The target is the EfeO-type cupredoxin-like domain-containing protein from Ephemeroptericola cinctiostellae.

Target sequence: MTDSKNFHMNKMKMVAITLWSGMFLFASEVHAEDLSINITIKDHRFYPSVSKVPAGVAFKIVFINTDKTSEDPASESMCFEKTVAGGSRQVIQIDPLQVGSYNFFGQFSRDTAQGTIIAE

Starting nanobody, numbered sequentially along the chain: QVQLVESGGGLVQAGGSLRLSCTASGRTSSIFLMAWFRQAPGKERDRVSAIFRSSGNTWYHDSVKGRFTISRDNAKNTVYLQMNSLKPEDTAVYYCAAKGSDDSSGGRNFKYWGQGTQVTVSS

Modelled complex:
Amino acid sequence: MTDSKNFHMNKMKMVAITLWSGMFLFASEVHAEDLSINITIKDHRFYPSVSKVPAGVAFKIVFINTDKTSEDPASESMCFEKTVAGGSRQVIQIDPLQVGSYNFFGQFSRDTAQGTIIAE
Amino acid sequence: QVQLVESGGGLVQAGGSLRLSCTASGRTSSIFLMAWFRQAPGKERDRVSAIFRSSGNTWYHDSVKGRFTISRDNAKNTVYLQMNSLKPEDTAVYYCAAKGSDDSSGGRNFKYWGQGTQVTVSS
Repeated sequence: MTDSKNFHMNKMKMVAITLWSGMFLFASEVHAEDLSINITIKDHRFYPSVSKVPAGVAFKIVFINTDKTSEDPASESMCFEKTVAGGSRQVIQIDPLQVGSYNFFGQFSRDTAQGTIIAE
Repeated sequence: QVQLVESGGGLVQAGGSLRLSCTASGRTSSIFLMAWFRQAPGKERDRVSAIFRSSGNTWYHDSVKGRFTISRDNAKNTVYLQMNSLKPEDTAVYYCAAKGSDDSSGGRNFKYWGQGTQVTVSS
């Protein structure tokens, strides 16, 4: 709870809880545990197409594109859009969600690339 | 690098209408999403509506669906919020916010914010 208050102020200024360090970086700071989900883009579809996350907890989505063509995961309700080149991956940080169902789609494959995050 | 300026707030009686405007300037070509938020006294800031630049897809909070309409004039880098059938519960400071390609995060934490415009709905 302190972190969300201080994140609001600290995206403008950081409050040192003694936790901060990139997971893969060399800093001496510590970090809070990160929740991450992997979503594969294959054959112009998302796998899995439905993912569950705890409500009120920030998380990351790792989009892993195994198609040769680019895809553009986007969500109105989660307020993101990020192009993922063919054969590459991208990480999107998602702020805590209230309980509910949140759709996302591939902007280049709207008919097939459909997915849902359920926050519960 | 992006500045947002809101206008159109004011005092209105319940059942009335207001139209808010927000004009973006600066590095506006990178903006992919613009949104309206509001914050009532003693409440957290909530997203009211959003519109994607390229698709034009929109999102609305359930409390405003059917009453509020977001729209965008891409040539003017401006978004509008048409607020109809206003209720006292709509009283808040309304903020324009934007996300660009330099902000891949999802959720309520937008990188660019306006200063806000007061909307007061009297009963």

All structures and outcomes here come from calculation, so a better or worse design reflects a predicted interface and no measured affinity.

The first design makes the replacements F32V in the binder's CDR1 and G106A in its CDR3, and it ranks about the same as the start. One trades an aromatic ring for a small branched side chain, and the other adds a methyl group to a flexible glycine. Neither sequence settles into a reliable position on the target, so there are no contacts to compare. The starting sequence is kept.

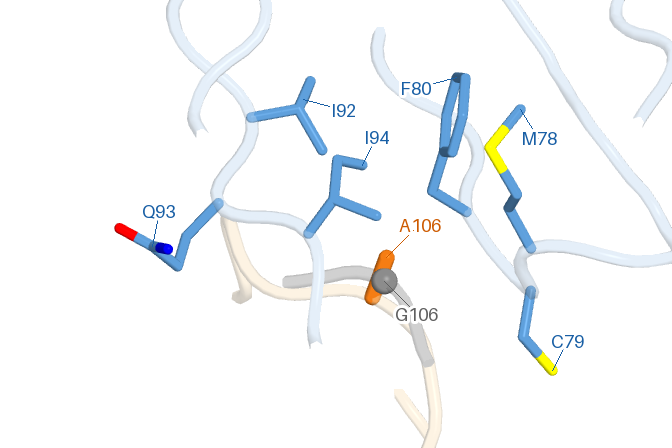
G106A is shown near target Met78, Cys79 and Gln93, with the old side chain in gray, the new one in orange and target residues in blue. Dashes in these pictures mark polar contacts in a single prediction; the text counts only contacts that most of the models share.

S54R and N57R, both in CDR2, are tried next, and the calculation favors the pair. The binder now takes up a definite pose. Its Arg54 forms salt bridges with target Asp72 and Glu81, while its Arg57 pairs with target Glu76 and lies against Phe105 and Arg110, despite sharing the latter's positive charge. Long, positive side chains plausibly suit this acidic patch better than short, neutral serine and asparagine, though the credit cannot be divided between the replacements. This becomes the best design so far.

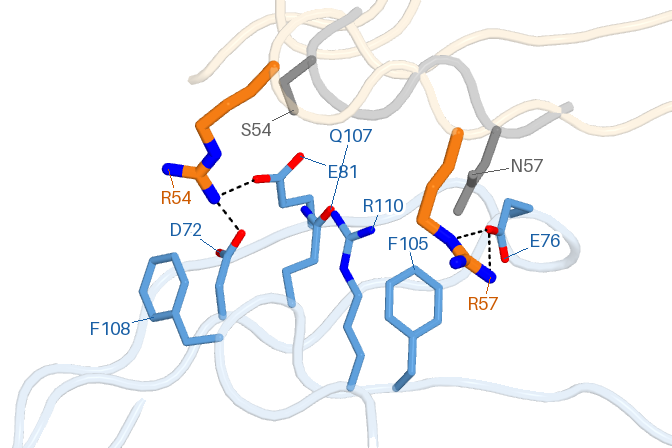
S54R and N57R are shown with target Asp72, Glu76, Glu81, Phe105 and Arg110.

Adding S55G in CDR2 and S104Y in CDR3 gives a design that ranks far better. Binder Ser55 had a hydrogen bond to target Gln107, whereas the glycine makes no lasting contact. At binder position 104, serine only grazed the target, but tyrosine rests against target Lys82 and Gln90, and its backbone hydrogen-bonds to that of Gln93. A broad ring is a reasonable partner for the carbon stretches of such long side chains.

Elsewhere, binder Arg57 leaves target Arg110 and bonds to Gln107, binder Lys99 swaps packing on target Cys79 for a bond to its backbone, and the backbone of binder Ser101 bonds to target Lys82. Both replacements are carried forward, though this comparison cannot separate their effects.

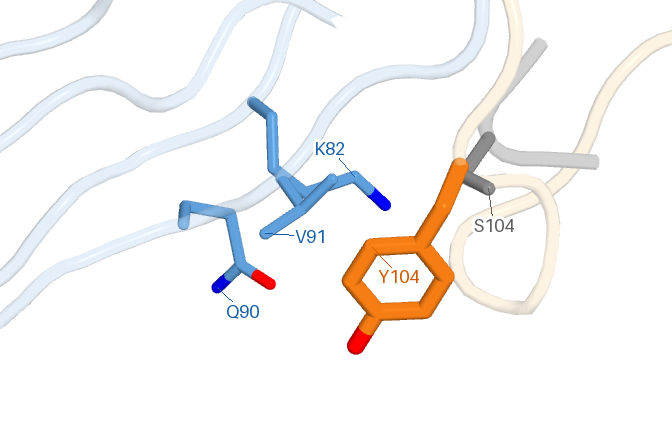
S104Y is shown beside target Lys82, Gln90 and Val91.

G55S on its own, which returns serine to that CDR2 position, is strongly disfavored. The serine only brushes target Gln107 and does not recover its earlier hydrogen bond. Binder Phe52 gains contact with target Ser75, but binder Arg57 loses its bond to Gln107 and binder Tyr104 comes away from target Gln90. Glycine therefore matters here even without a steady contact of its own, perhaps because it lets the loop bend or sit closer than a residue with a side chain can. Gly55 stays.

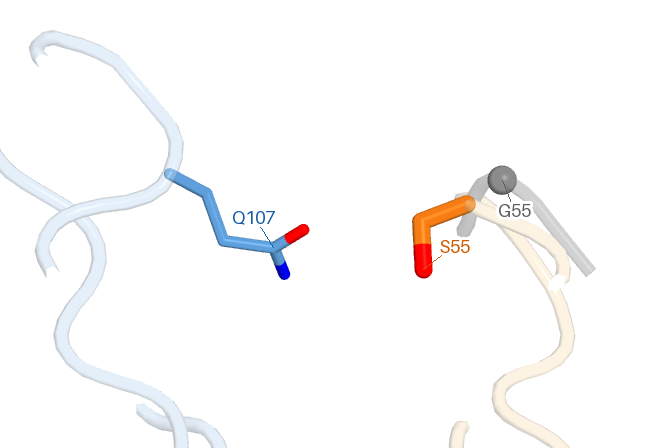
G55S is shown next to target Gln107.

With F52L, another CDR2 replacement, the design ranks far better. Binder Phe52 lay against target Glu76, and leucine keeps that contact while also reaching target Phe105. The backbone of binder Arg54 now bonds to target Gln107, Arg57 gives up its own bond to that residue, and binder Lys99 again packs against target Cys79. Arg57 also no longer sits close to the like charge of target Arg110. A smaller, more adaptable hydrophobic side chain seems to let the loop seat more comfortably. Leu52 joins Arg54, Gly55, Arg57 and Tyr104 in the best design so far.

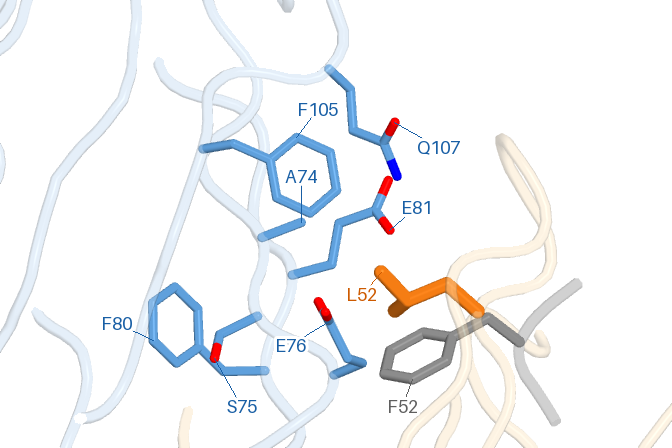
F52L is shown among target residues including Glu76, Phe105 and Gln107.

The calculation strongly disfavors the combination of L33F in CDR1 and R57L in CDR2. In the best design so far, binder Leu33 touches target Cys79, and binder Arg57 lies on target Glu76 and Phe105. The variant has no dependable pose. A ring may be too bulky at position 33, or leucine may be a poor neighbor for a glutamate, and either could be responsible. Neither replacement is kept.

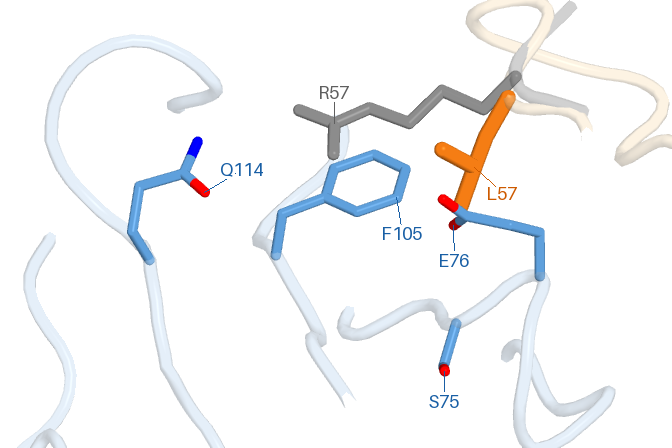
R57L is shown near target Glu76 and Phe105, with the variant laid onto the earlier design's pose.

L33T in CDR1 together with G55F in CDR2 ranks far worse. The shorter, more polar threonine makes only glancing contact with target Cys79 and Glu81. Binder Phe55 packs against target Gln107 and Phe108, and binder Arg53 and Arg54 gain polar contacts with Glu81. However, binder Phe32 loses target Phe80 and Glu81, and binder Leu52 loses target Phe105. The new contacts appear to come at the expense of established packing. This fits a preference for glycine at position 55, although the threonine may also be costly, and the design is set aside.

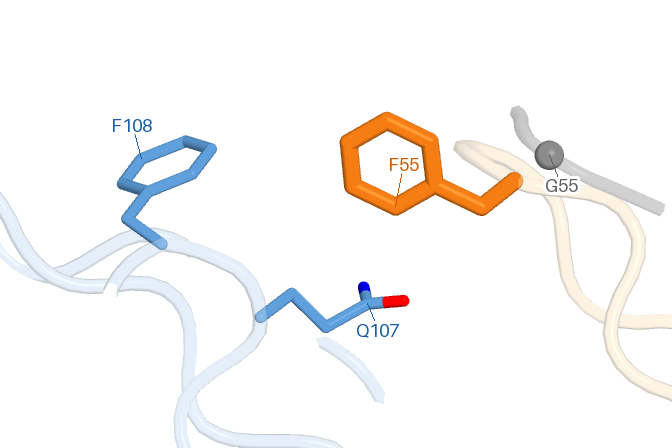
G55F is shown with target Gln107 and Phe108, with the old binder laid onto the new pose.

Returning binder position 57 to asparagine with R57N is disfavored. Locally little seems amiss, since asparagine still lies against target Glu76 and Phe105 and adds a hydrogen bond to Arg110. The losses occur elsewhere: the backbone of binder Arg54 releases target Gln107, and the backbones of binder Ser101 and Asp103 release target Lys82. Arginine's length or charge may help hold the whole binder in a position that allows those bonds, and it is retained.

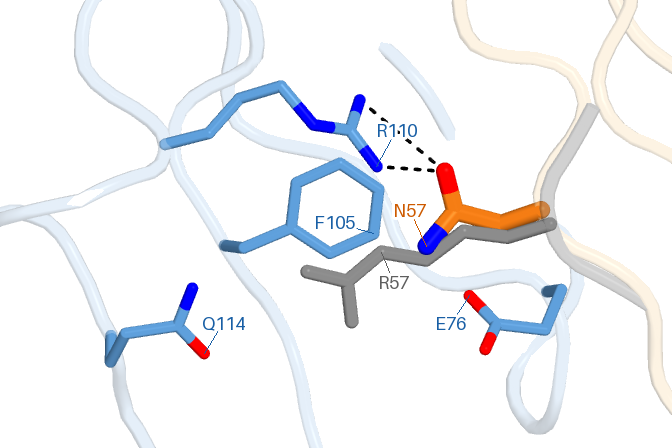
R57N is shown with target Glu76, Phe105, Arg110 and Gln114.

When R57N is joined by S101F in CDR3, the design ranks far worse. Binder Arg57 had rested on target Glu76 and Phe105, and Ser101 had bonded to target Lys82 through its backbone, but now no reliable pose is found. R57N alone was less damaging, which suggests that the phenylalanine adds to the harm. A large ring may leave the backbone too little room to approach Lys82. Both replacements are dropped.

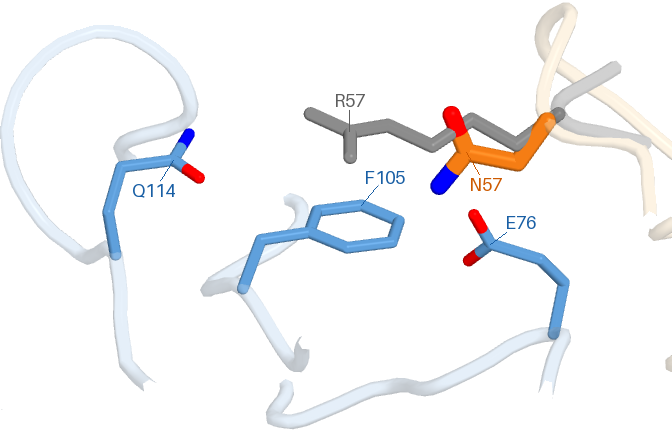
R57N is shown near target Glu76, Phe105 and Gln114, with the variant laid onto the earlier design's pose.

N109L, a single replacement in CDR3, ranks worse. Binder Asn109 hydrogen-bonds to target Asp95, while leucine, similar in size but with a nonpolar side chain, merely rests against it. The backbone bonds from binder Ser101 and Asp103 to target Lys82 also disappear, as does the one between binder Tyr104 and target Gln93. The asparagine's bond probably helps keep the rest of CDR3 aligned, so Asn109 remains.

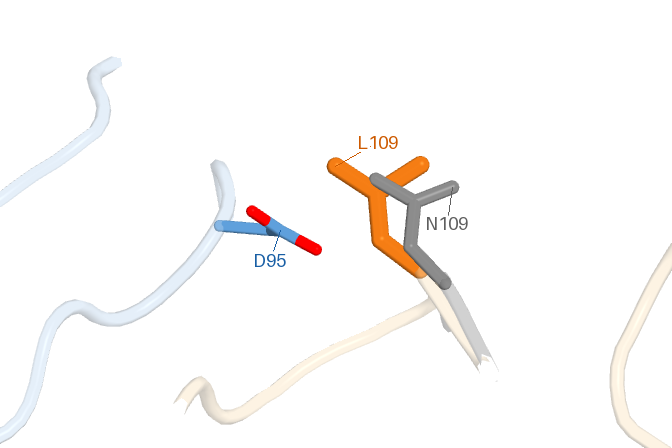
N109L is shown beside target Asp95.

A design carrying R54Q and R57F in CDR2 is heavily disfavored by the calculation. Binder Arg54 had salt bridges to target Asp72 and Glu81 as well as contact with Gln107, and Arg57 lay on target Glu76 and Phe105. Glutamine can hydrogen-bond and phenylalanine can pack, but neither is charged, and the binder no longer finds a convincing pose. This is consistent with the acidic patch needing positive partners, without showing which arginine matters more. Both arginines stay.

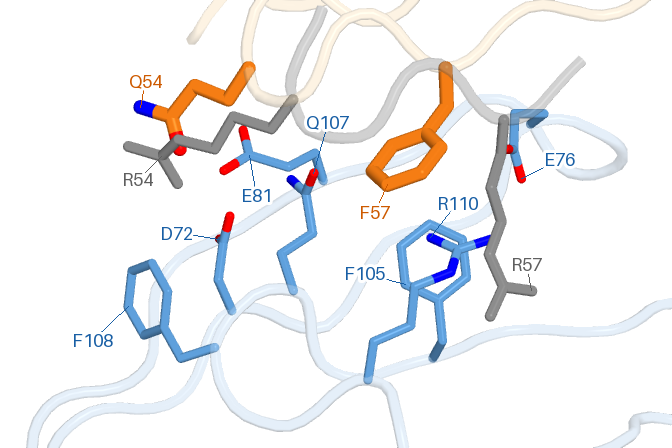
R54Q and R57F are shown with target Asp72, Glu76, Glu81, Phe105 and Gln107.

Pairing Y104S with N109L in CDR3 gives a worse ranking. Binder Ser104 still touches target Lys82 but lacks the tyrosine's contact with Gln90 and the backbone bond to Gln93. Leu109 again lies against target Asp95 without a hydrogen bond, and binder Ser101 and Asp103 lose their bonds to Lys82. Because N109L ranks worse by itself, this design says little about the tyrosine's own worth. The best design so far is unchanged.

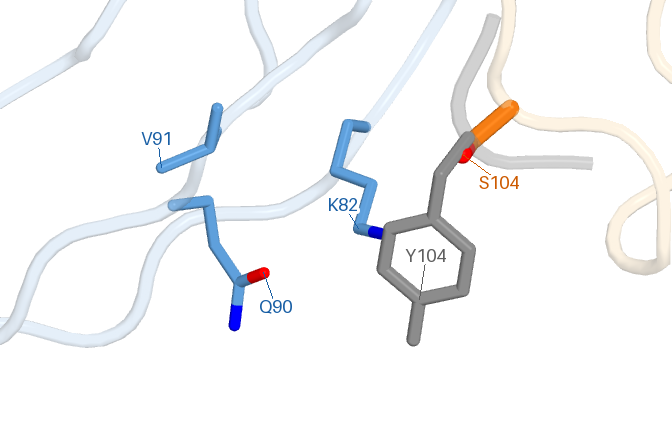
Y104S is shown with target Lys82, Gln90 and Val91.

R57N in CDR2 combined with N109L in CDR3 is disfavored, as each is separately. Binder Asn57 keeps the packing on target Glu76 and Phe105 and bonds to Arg110, while Leu109 now bonds to target Asp95 through its backbone. These contacts evidently do not compensate for the lost bonds from binder Arg54 to target Gln107, binder Lys99 to target Cys79, and binder Ser101 to target Lys82. The pair is not carried forward.

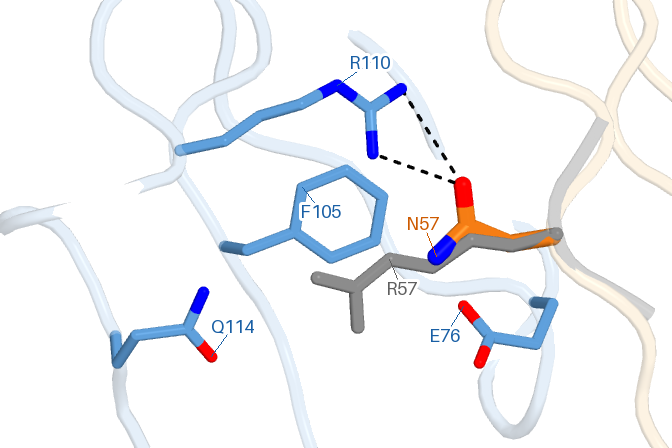
R57N is shown among target Glu76, Phe105, Arg110 and Gln114.

The CDR3 replacement S105T leaves the ranking essentially level. Binder Ser105 sits against target Gln93, whereas threonine lightly touches Cys79, Phe80, Ile92 and Gln93. The extra methyl group appears to be tolerated without finding a snug place to pack, and serine is kept.

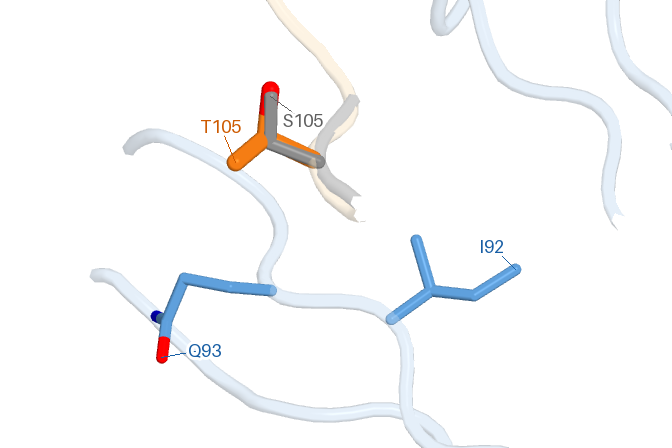
S105T is shown next to target Ile92 and Gln93.

L33S in CDR1 ranks far worse. Binder Leu33 had packed against target Cys79, and with a small, polar serine in its place the binder has no trustworthy pose. This replacement is made alone, so it establishes that position 33 matters to the prediction. Together with the designs carrying threonine or phenylalanine there, each confounded by another change, it suggests a need for a hydrophobic side chain of about leucine's size and shape. Leu33 is retained.

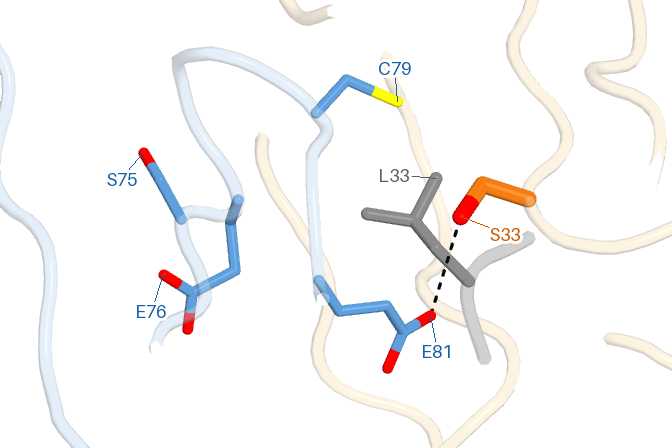
L33S is shown near target Ser75, Glu76, Cys79 and Glu81.

The calculation comes out strongly against K99I with D102E, both in CDR3. Binder Lys99 had packed on target Cys79 and hydrogen-bonded to its backbone, while binder Asp102 scarcely touched target Lys82. The variant lacks a reliable pose. Isoleucine's side chain cannot make the lysine's bond, which makes it the likelier cause, but the longer glutamate could also disturb the loop. Neither is adopted.

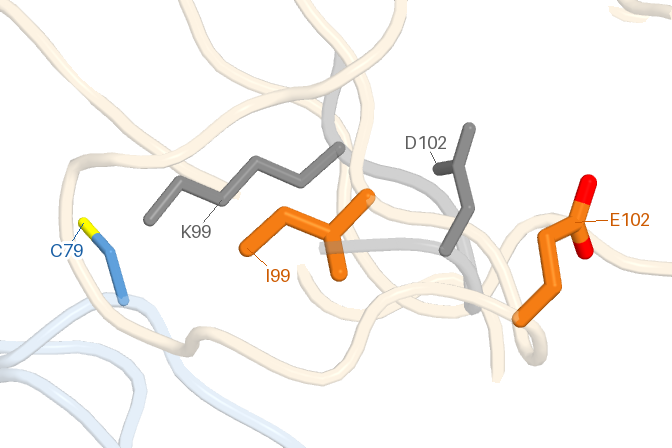
K99I and D102E are shown with target Cys79.

With T58N in CDR2, the design ranks worse. Binder Thr58 was only in slight contact with target Glu76, and the asparagine bonds to it through the backbone, as does neighboring Arg57. Binder Leu52 gains contact with target Ala74, and the backbone of binder Arg54 switches from target Gln107 to Arg110. Arg57, however, no longer packs on target Glu76 and Phe105. The loop seems to have shifted to an arrangement whose new bonds are worth less than the contacts it gives up, and Thr58 stays.

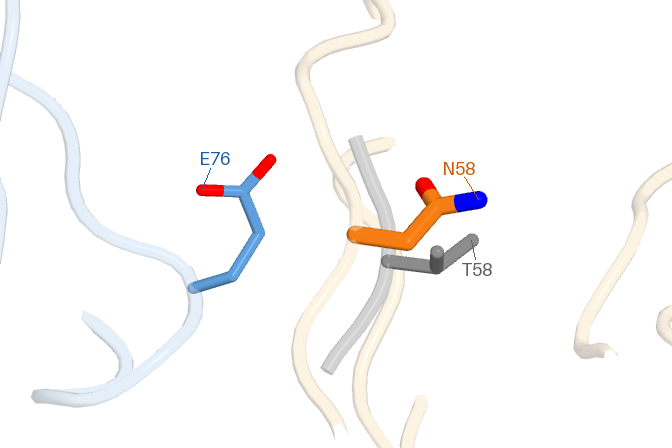
T58N is shown beside target Glu76.

The best design overall carries F52L, S54R, S55G, N57R and S104Y. It ranks far better than the start, and its predicted interface is confident.

Final sequence: QVQLVESGGGLVQAGGSLRLSCTASGRTSSIFLMAWFRQAPGKERDRVSAILRRGGRTWYHDSVKGRFTISRDNAKNTVYLQMNSLKPEDTAVYYCAAKGSDDYSGGRNFKYWGQGTQVTVSS

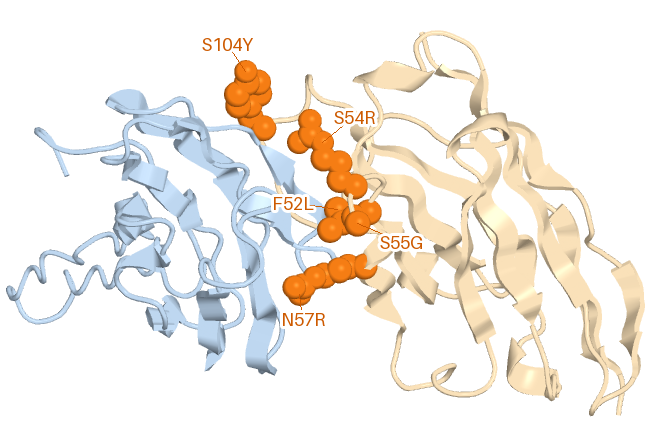
The whole final complex is shown with the target in pale blue, the binder in pale orange and the side chains that differ from the start as orange spheres.

Against this target, the predictions favor a CDR2 that brings positive charge and compact packing to an acidic patch. Binder Arg54 pairs with target Asp72 and Glu81, and binder Arg57 lies across target Glu76 and Phe105. Leucine suits position 52 better than phenylalanine, and glycine is preferred at 55 despite making little contact. Around target Cys79, the calculation favors leucine at binder position 33 and, less certainly, a lysine at 99 that can bond to the target's backbone. Binder Phe32, Arg47, Trp59 and Phe110 also contact the stretch from target Glu76 to Glu81, but their individual importance is untested.

In CDR3, the predictions favor keeping the backbone bonds to target Met78, Lys82, Gln93 and Asp95. The preferred arrangement has a small residue at binder position 101 and a hydrogen-bonding asparagine at 109, with serine or threonine acceptable at 105. Tyr104 covers target Lys82 and Gln90, although its benefit is never isolated. The changes to avoid, by these calculations, are removing the CDR2 arginines, adding a side chain at 55, shrinking Leu33, putting asparagine at 58, and placing a large or nonpolar side chain at 101 or 109. A new local contact is not enough, since several designs gain one and still rank worse as contacts elsewhere fall away.